The target was a putative DNA modification methyltransferase from prophage LambdaSo.

Target sequence: MEDNEKAASVHFSSASNTWDTPDEFYQKLNAAWNFTLDPAAMDETAKCNKYYTPETDGLSHSWNGETVWCNPPYGREIKNWYKKFDEEFKQNGTTIVALPPARTDTIYFHKYVKDSATAICFVKGRLKFDNRNLPLWTEEGSHKKNGAPFPSMIVIYDNDLTNEKIKVLQELGLVVRPW

Starting minibinder sequence: MSGEVLLEVINFEDLRIEVLIDPESFTFFADILERDEDEDYMILAFNSDSLDELYEQIEEFAREYAKNQ

Predicted starting complex, target first:
Amino acid sequence: MEDNEKAASVHFSSASNTWDTPDEFYQKLNAAWNFTLDPAAMDETAKCNKYYTPETDGLSHSWNGETVWCNPPYGREIKNWYKKFDEEFKQNGTTIVALPPARTDTIYFHKYVKDSATAICFVKGRLKFDNRNLPLWTEEGSHKKNGAPFPSMIVIYDNDLTNEKIKVLQELGLVVRPW
Amino acid sequence: MSGEVLLEVINFEDLRIEVLIDPESFTFFADILERDEDEDYMILAFNSDSLDELYEQIEEFAREYAKNQ
């Protein structure tokens, strides 16, 4: 009899809130942005040659001069990532494309996104993500193969948001821009 | 375009679990949020074509969550 207790405990740790972006989705955006830094990665999931992990702590580094792709860790730590996006964009003009859950009613969205993001794309449907720390807890194998499907939005901080970038976003979902 | 429809909200310990259906695919979703400092943070989701299966996944997760608090 397998011990499901260890499987569930992984889901409650900060490492278990890290989700691996589908590569096909990433590559569409990368074709337009040519990302140089993935500050919220694992060695196995990094999308860029330059990346940080929980051990090397992407939040503690300057992102000046980078073009950032970031699928931030979910859960309570996400507010720290929103703060970093806002600070890097305002202070350095760093280009950042982030993929958080589509939750717009939170204090941190209104504080760090609503007034500073250049555009938001509400992704059509749900992206299926893999969590490399996610143990299988279903009795059927088909459920073990499915990633966790999240409602996602793409949050863009970019002083050079070209028509080509907008066209890529429009293929993925509903694009809104601030007034 | 078609929005998912909220069917139920389950509150259990620090969890808020939102049960939804996509009316185009008839897929059910459970979005699991954890409350911290009066904010809800999305941490996990489940899906199934069967509402009974979805509730079984929710029960199993909630049981394991309670053990690890």

All structures and binding effects described here were computed, not measured.

Step 1 made two mutations in the binder: E to R at position 24 and A to L at position 45. E24 sat in a loop with no lasting target contact, while A45, on strand 4, rested against the target's P149 and F150. Predicted affinity fell sharply, and the variant could not be placed on the target with confidence. Leucine may have been too large for the space around A45, though the loop mutation could also have contributed.

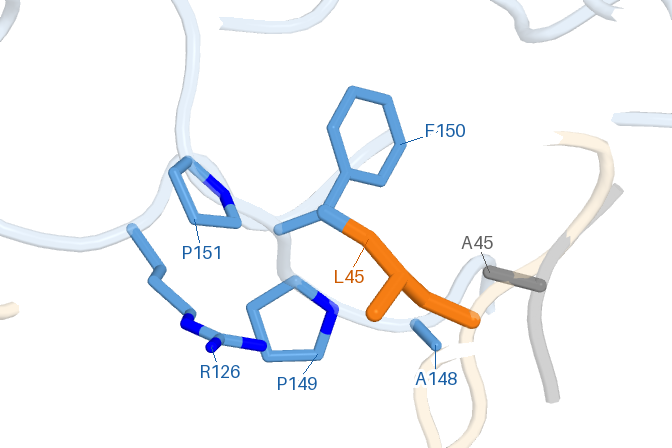
A to L at binder position 45 near the target's P149 and F150, with the old side chain in gray, the new one in orange and target residues in blue. Only one of the repeated predictions is pictured each time, with dashes for its possible hydrogen bonds; a bond that most other predictions lack is treated as absent in the text.

Step 2 went back to the start and changed E to D at position 18 and E to R at position 39. On strand 2, E18 formed a salt bridge with the target's R103; on strand 4, E39 touched the target's I107 and hydrogen-bonded to its backbone. The pair was inferior by the score and gave no reliable complex. The shorter aspartate may have struggled to reach R103, and arginine may have been unable to replace the glutamate's hydrogen bond.

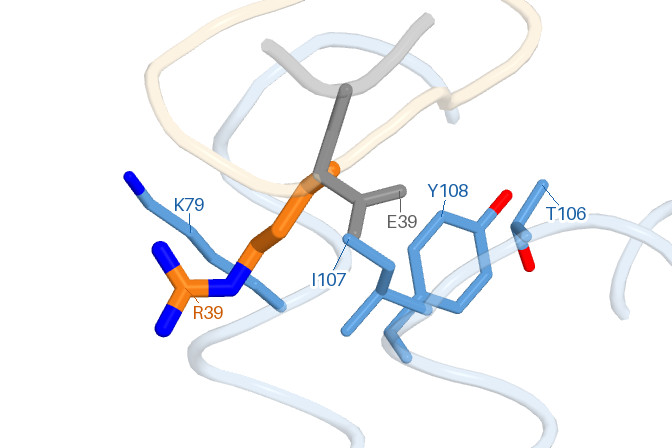
E to R at binder position 39, beside the target's T106, I107 and Y108.

Step 3 combined L to F at position 44 with F to L at position 61. L44, on strand 4, lay against the target's W19, and F61, in the binder's helix, met the target's F12 and W137. Predicted affinity fell, leaving the binding geometry uncertain. Both positions stayed hydrophobic, which suggests that side-chain shape mattered at one or both.

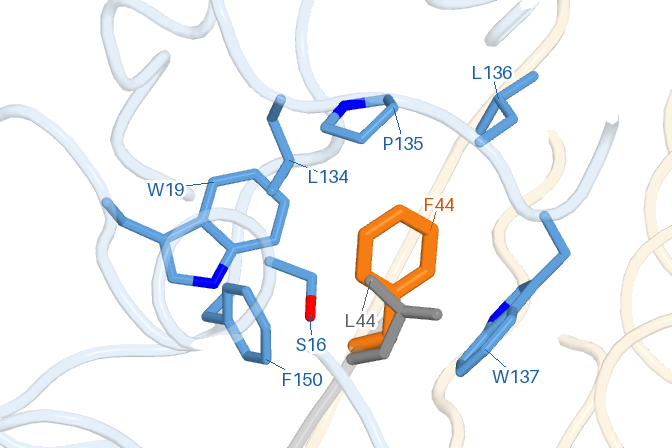
L to F at binder position 44, with the target's W19, W137 and F150.

In step 4, the mutations were F to L at position 46, on strand 4, and F to Y at position 61. Both phenylalanines touched the target's W137, and F61 also reached its F12. This variant was superior by the score and became the best design so far. L46 only grazed the target's P149, while Y61 kept the old ring's partners and added the target's H11. Tyrosine plausibly suited a patch of aromatic residues edged by a polar histidine, but its effect was not separated from that of L46.

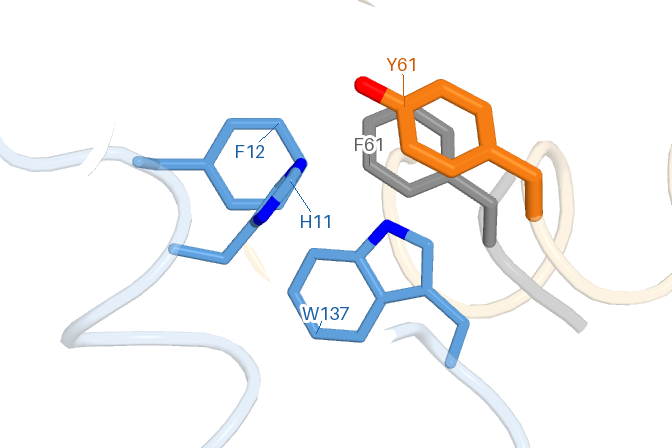
F to Y at binder position 61, among the target's H11, F12 and W137.

With L46 and Y61 carried forward, step 5 changed E to G at position 64, a helix residue that lightly brushed the target's N4, A8 and F12. Predicted affinity fell. G64 made only faint contact with the target's W137, and elsewhere the binder's D36 lost a salt bridge to the target's K79. Glycine tends to destabilize helices, which could explain a cost at so lightly engaged a position.

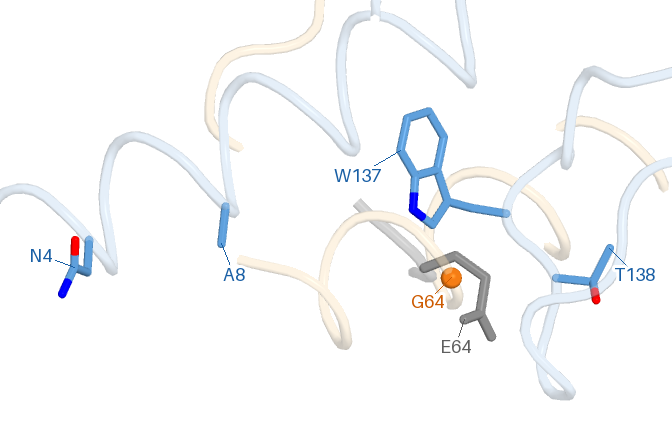
E to G at binder position 64, near the target's N4, A8 and W137.

Step 6 tried L to W at position 20 and L to V at position 44. L20, on strand 2, just reached the target's R126, and L44 leaned on the target's W19. The result was far inferior by the score, with no dependable bound structure. A bulky tryptophan may have crowded its neighbors, or the shorter valine may have fallen short of W19.

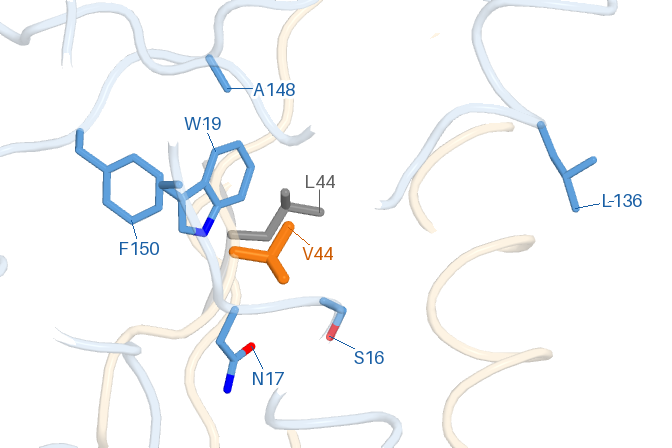
L to V at binder position 44, with the target's W19, L136 and F150.

Step 7 paired E to L at position 4 with Y to F at position 41. The loop residue E4 formed a salt bridge with the target's R126, and Y41, on strand 4, nestled among the target's G75, R76, I78, K79 and Y108. Predicted affinity fell steeply, and no convincing complex emerged. Leucine cannot form a salt bridge and phenylalanine lacks tyrosine's hydroxyl, so the loss of either polar group could have been responsible.

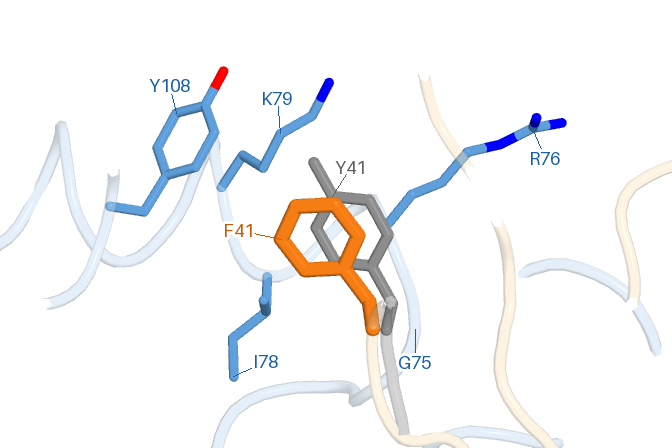
Y to F at binder position 41, among the target's G75, R76, I78, K79 and Y108.

Step 8 altered strand 4 with E to F at position 39 and L to K at position 44. E39 touched the target's T106 and I107, hydrogen-bonding to the latter's backbone, while L44 met the target's W19. By the score, the variant was far inferior, and its placement was unresolved. Phenylalanine could not have supplied that side-chain hydrogen bond, and both mutations made the binder less negative, probably a drawback against a site rich in arginine and lysine.

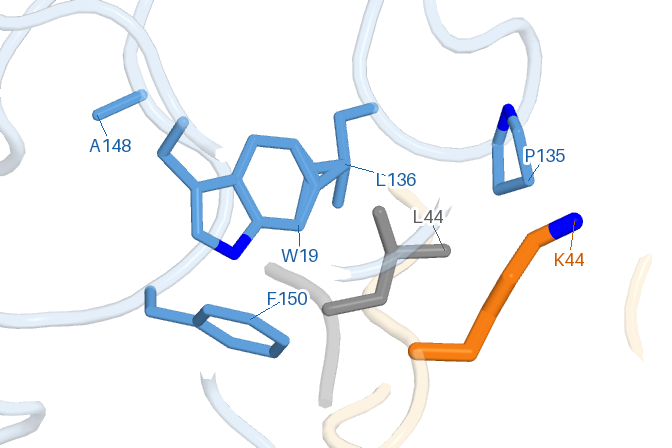
L to K at binder position 44, near the target's W19, L136 and F150.

Step 9 brought together F to W at position 29 and Y to F at position 41. F29, on strand 3, lay against the target's R126 and P149, and Y41 occupied the target patch around R76, I78 and Y108. There was a large fall in predicted affinity, with no trustworthy model of the complex. The larger ring at 29 may have fitted poorly. F41 had now appeared in two poor variants, but never alone, so its share remained unclear.

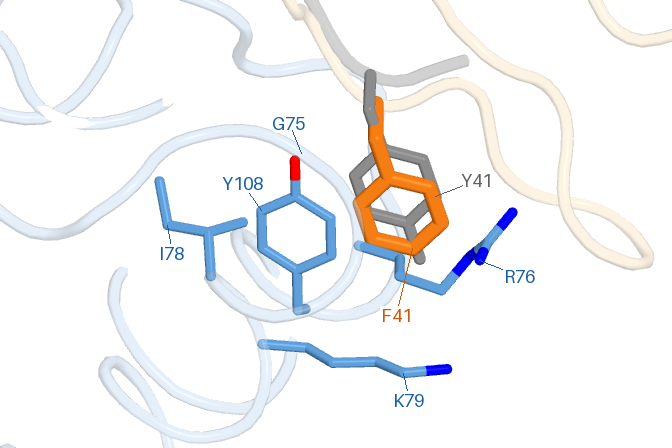
Y to F at binder position 41, with the target's R76, I78, K79 and Y108.

Step 10 changed F to Y at position 29 and A to G at position 45. Both original residues touched the target's P149, with F29 also against its R126 and A45 against its F150. The design proved far inferior by the score and had no well-defined binding position. Glycine may have left a gap and loosened the strand, or the new hydroxyl at 29 may have been hard to accommodate.

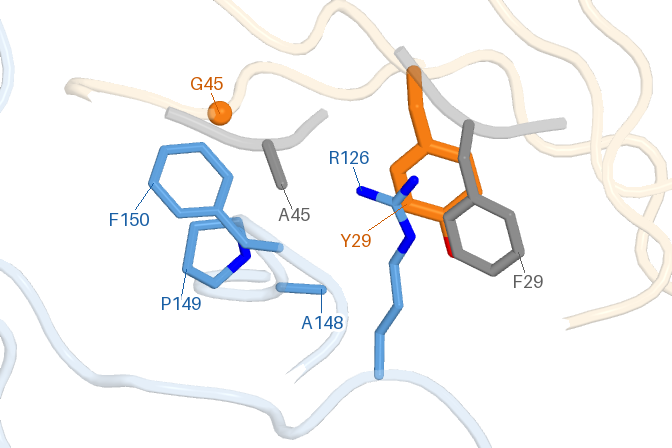
A to G at binder position 45 and F to Y at position 29, beside the target's R126, P149 and F150.

Step 11 introduced M to L at position 42 and K to H at position 67. M42, on strand 4, made a backbone-to-backbone hydrogen bond with the target's G75 and lay among its P101, R103, F150 and P151; K67, in the helix, had no consistent partner. Predicted affinity was essentially unchanged, and neither mutation was kept. L42 preserved the hydrogen bond and the contacts other than R103, H67 remained unengaged, and the binder's Y41 lost touch with the target's K79. Leucine seemed an adequate hydrophobic substitute.

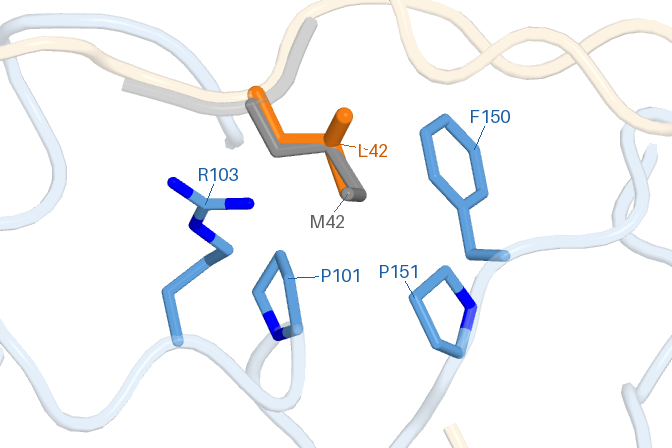
M to L at binder position 42, among the target's P101, R103, F150 and P151.

Step 12 tested L to D at position 44 with L to F at position 46, the latter restoring the starting residue. L44 had rested on the target's W19, and L46 had skimmed its P149. Predicted affinity rose, making this the best design so far. D44 stayed against W19 and hydrogen-bonded to the target's H11 and H143, while F46 also met H143. The surroundings of position 44 apparently offered polar partners that leucine could not use, although the restored ring may have helped too.

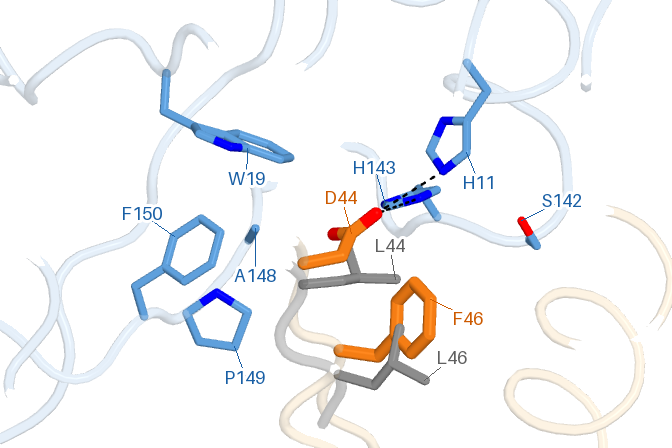
L to D at binder position 44 and L to F at position 46, with the target's H11, W19 and H143.

Building on D44, F46 and Y61, step 13 made A to D at position 45 and Y to W at position 65. A45 sat against the target's P149 and F150, and the helix residue Y65 against its F12. The variant was far inferior by the score and could not be positioned reliably. Pressing a charge against those nonpolar rings at 45 was a likely cost, with the extra bulk at 65 another possibility.

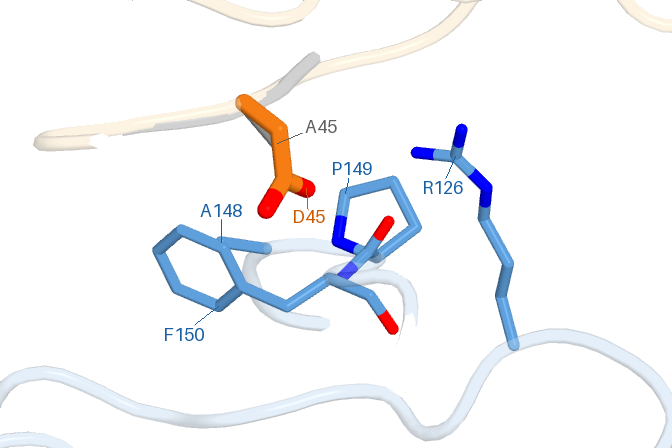
A to D at binder position 45, with the variant laid onto the earlier design's pose near the target's P149 and F150.

Step 14 combined F to W at position 29 with Y to V at position 41. F29 contacted the target's R126 and P149, and Y41 its G75, R76, I78 and Y108. Predicted affinity fell a long way. W29 kept the same partners, but V41 no longer reached I78 or Y108. The binder's D14, E34 and R35 gained interactions with the target's R76, while its E37 lost a salt bridge to the target's K79, and its D44 and Y61 lost their hold on the target's H11. Valine was probably too small to fill the tyrosine's place, though either mutation could have shifted the interface.

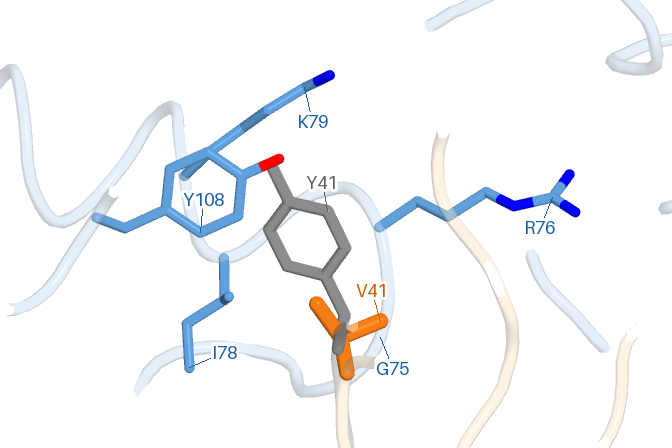
Y to V at binder position 41, with the target's G75, R76, I78 and Y108.

Step 15 was a single mutation, D to Y at position 31, where the strand 3 aspartate formed a salt bridge with the target's R126. It left the design far inferior by the score, without a credible bound arrangement. The likely cause was the loss of that charge pair, the bulk of the ring, or both.

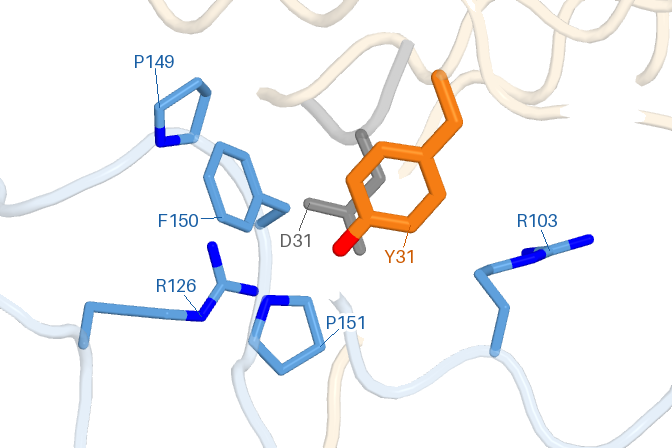
D to Y at binder position 31, near the target's R103, R126 and P149.

Step 16 changed N to E at position 47, a strand 4 residue lying against the target's P149. Predicted affinity rose, and E47 joined the best design so far. The glutamate kept the P149 contact and reached the target's K128 to form a salt bridge, while the binder's E37 lost its bridge to the target's K79. Added length and negative charge beside a lysine appeared to outweigh that loss.

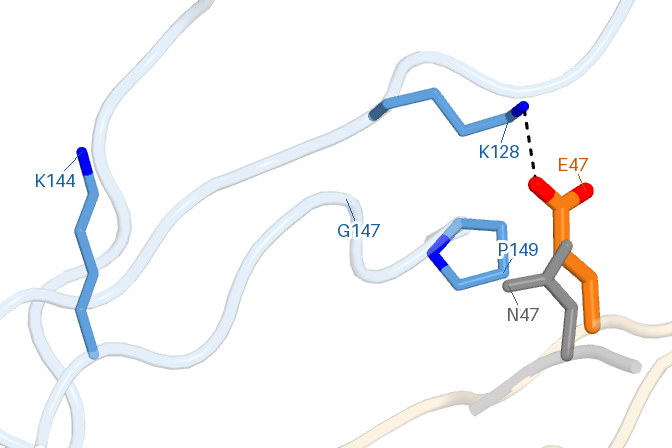
N to E at binder position 47, beside the target's K128 and P149.

Step 17 tried F to L at position 29 and D to L at position 44. F29 touched the target's R126 and P149, and D44, in the current model, lay against the target's W19 and formed a salt bridge with its K145. The pair was far inferior by the score and was dropped. L29 retained the same neighbors, while L44 kept W19 but lost K145. The missing salt bridge was a plausible cause, though leucine may also have filled position 29 less well than a ring.

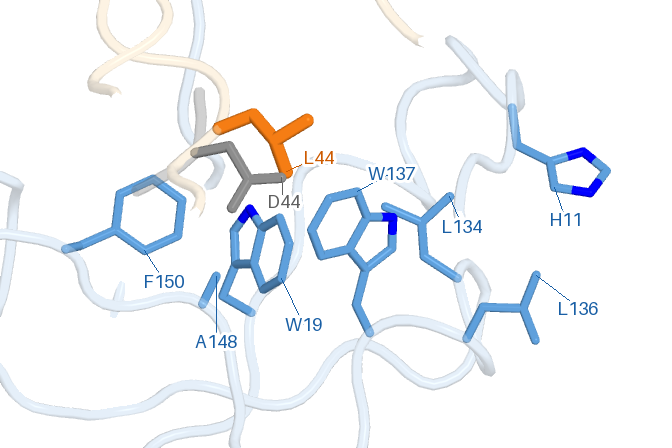
D to L at binder position 44, with the target's H11, W19 and F150.

The best design overall came from step 16. It differed from the start by L to D at position 44, N to E at position 47 and F to Y at position 61. Its predicted affinity was far higher than the start's, and its interface was modelled with confidence.

Final sequence: MSGEVLLEVINFEDLRIEVLIDPESFTFFADILERDEDEDYMIDAFESDSLDELYEQIEEYAREYAKNQ

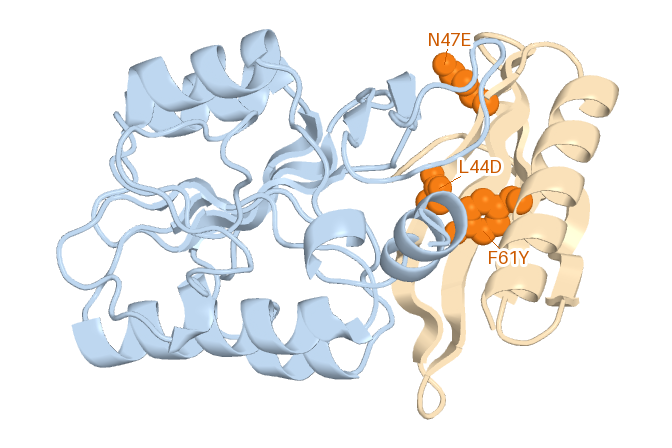
The whole final complex, with the target in pale blue, the binder in pale orange and the side chains that differ from the start as orange spheres.

Against this target, the predictions favored acidic side chains facing the site's arginines and lysines. In the final model, the binder's E4 and D31 paired with the target's R126, and likewise E18 with R103, E34 with R76, D36 with K79, D44 with K145 and E47 with K128. The evidence was cleanest for D31 and E47, whose positions were each mutated alone.

Strand 4 carried much of the remaining interface. The favored designs had glutamate at 39 for the backbone of the target's I107, tyrosine at 41 to reach its I78 and Y108, methionine or leucine at 42 near its P101 and P151, and a small alanine at 45 against its P149 and F150. Beside them, the binder's F29 covered the target's R126 and P149, and the helix offered Y61 for a hydrogen bond to the target's H11 and Y65 for contact with its F12.

The predictions argued against giving up the acid at 31 or putting glycine into the helix at 64. They also disfavored replacing F29, E39, Y41 or A45, and placing a hydrophobic or positive residue at 44, although those warnings all rested on paired mutations.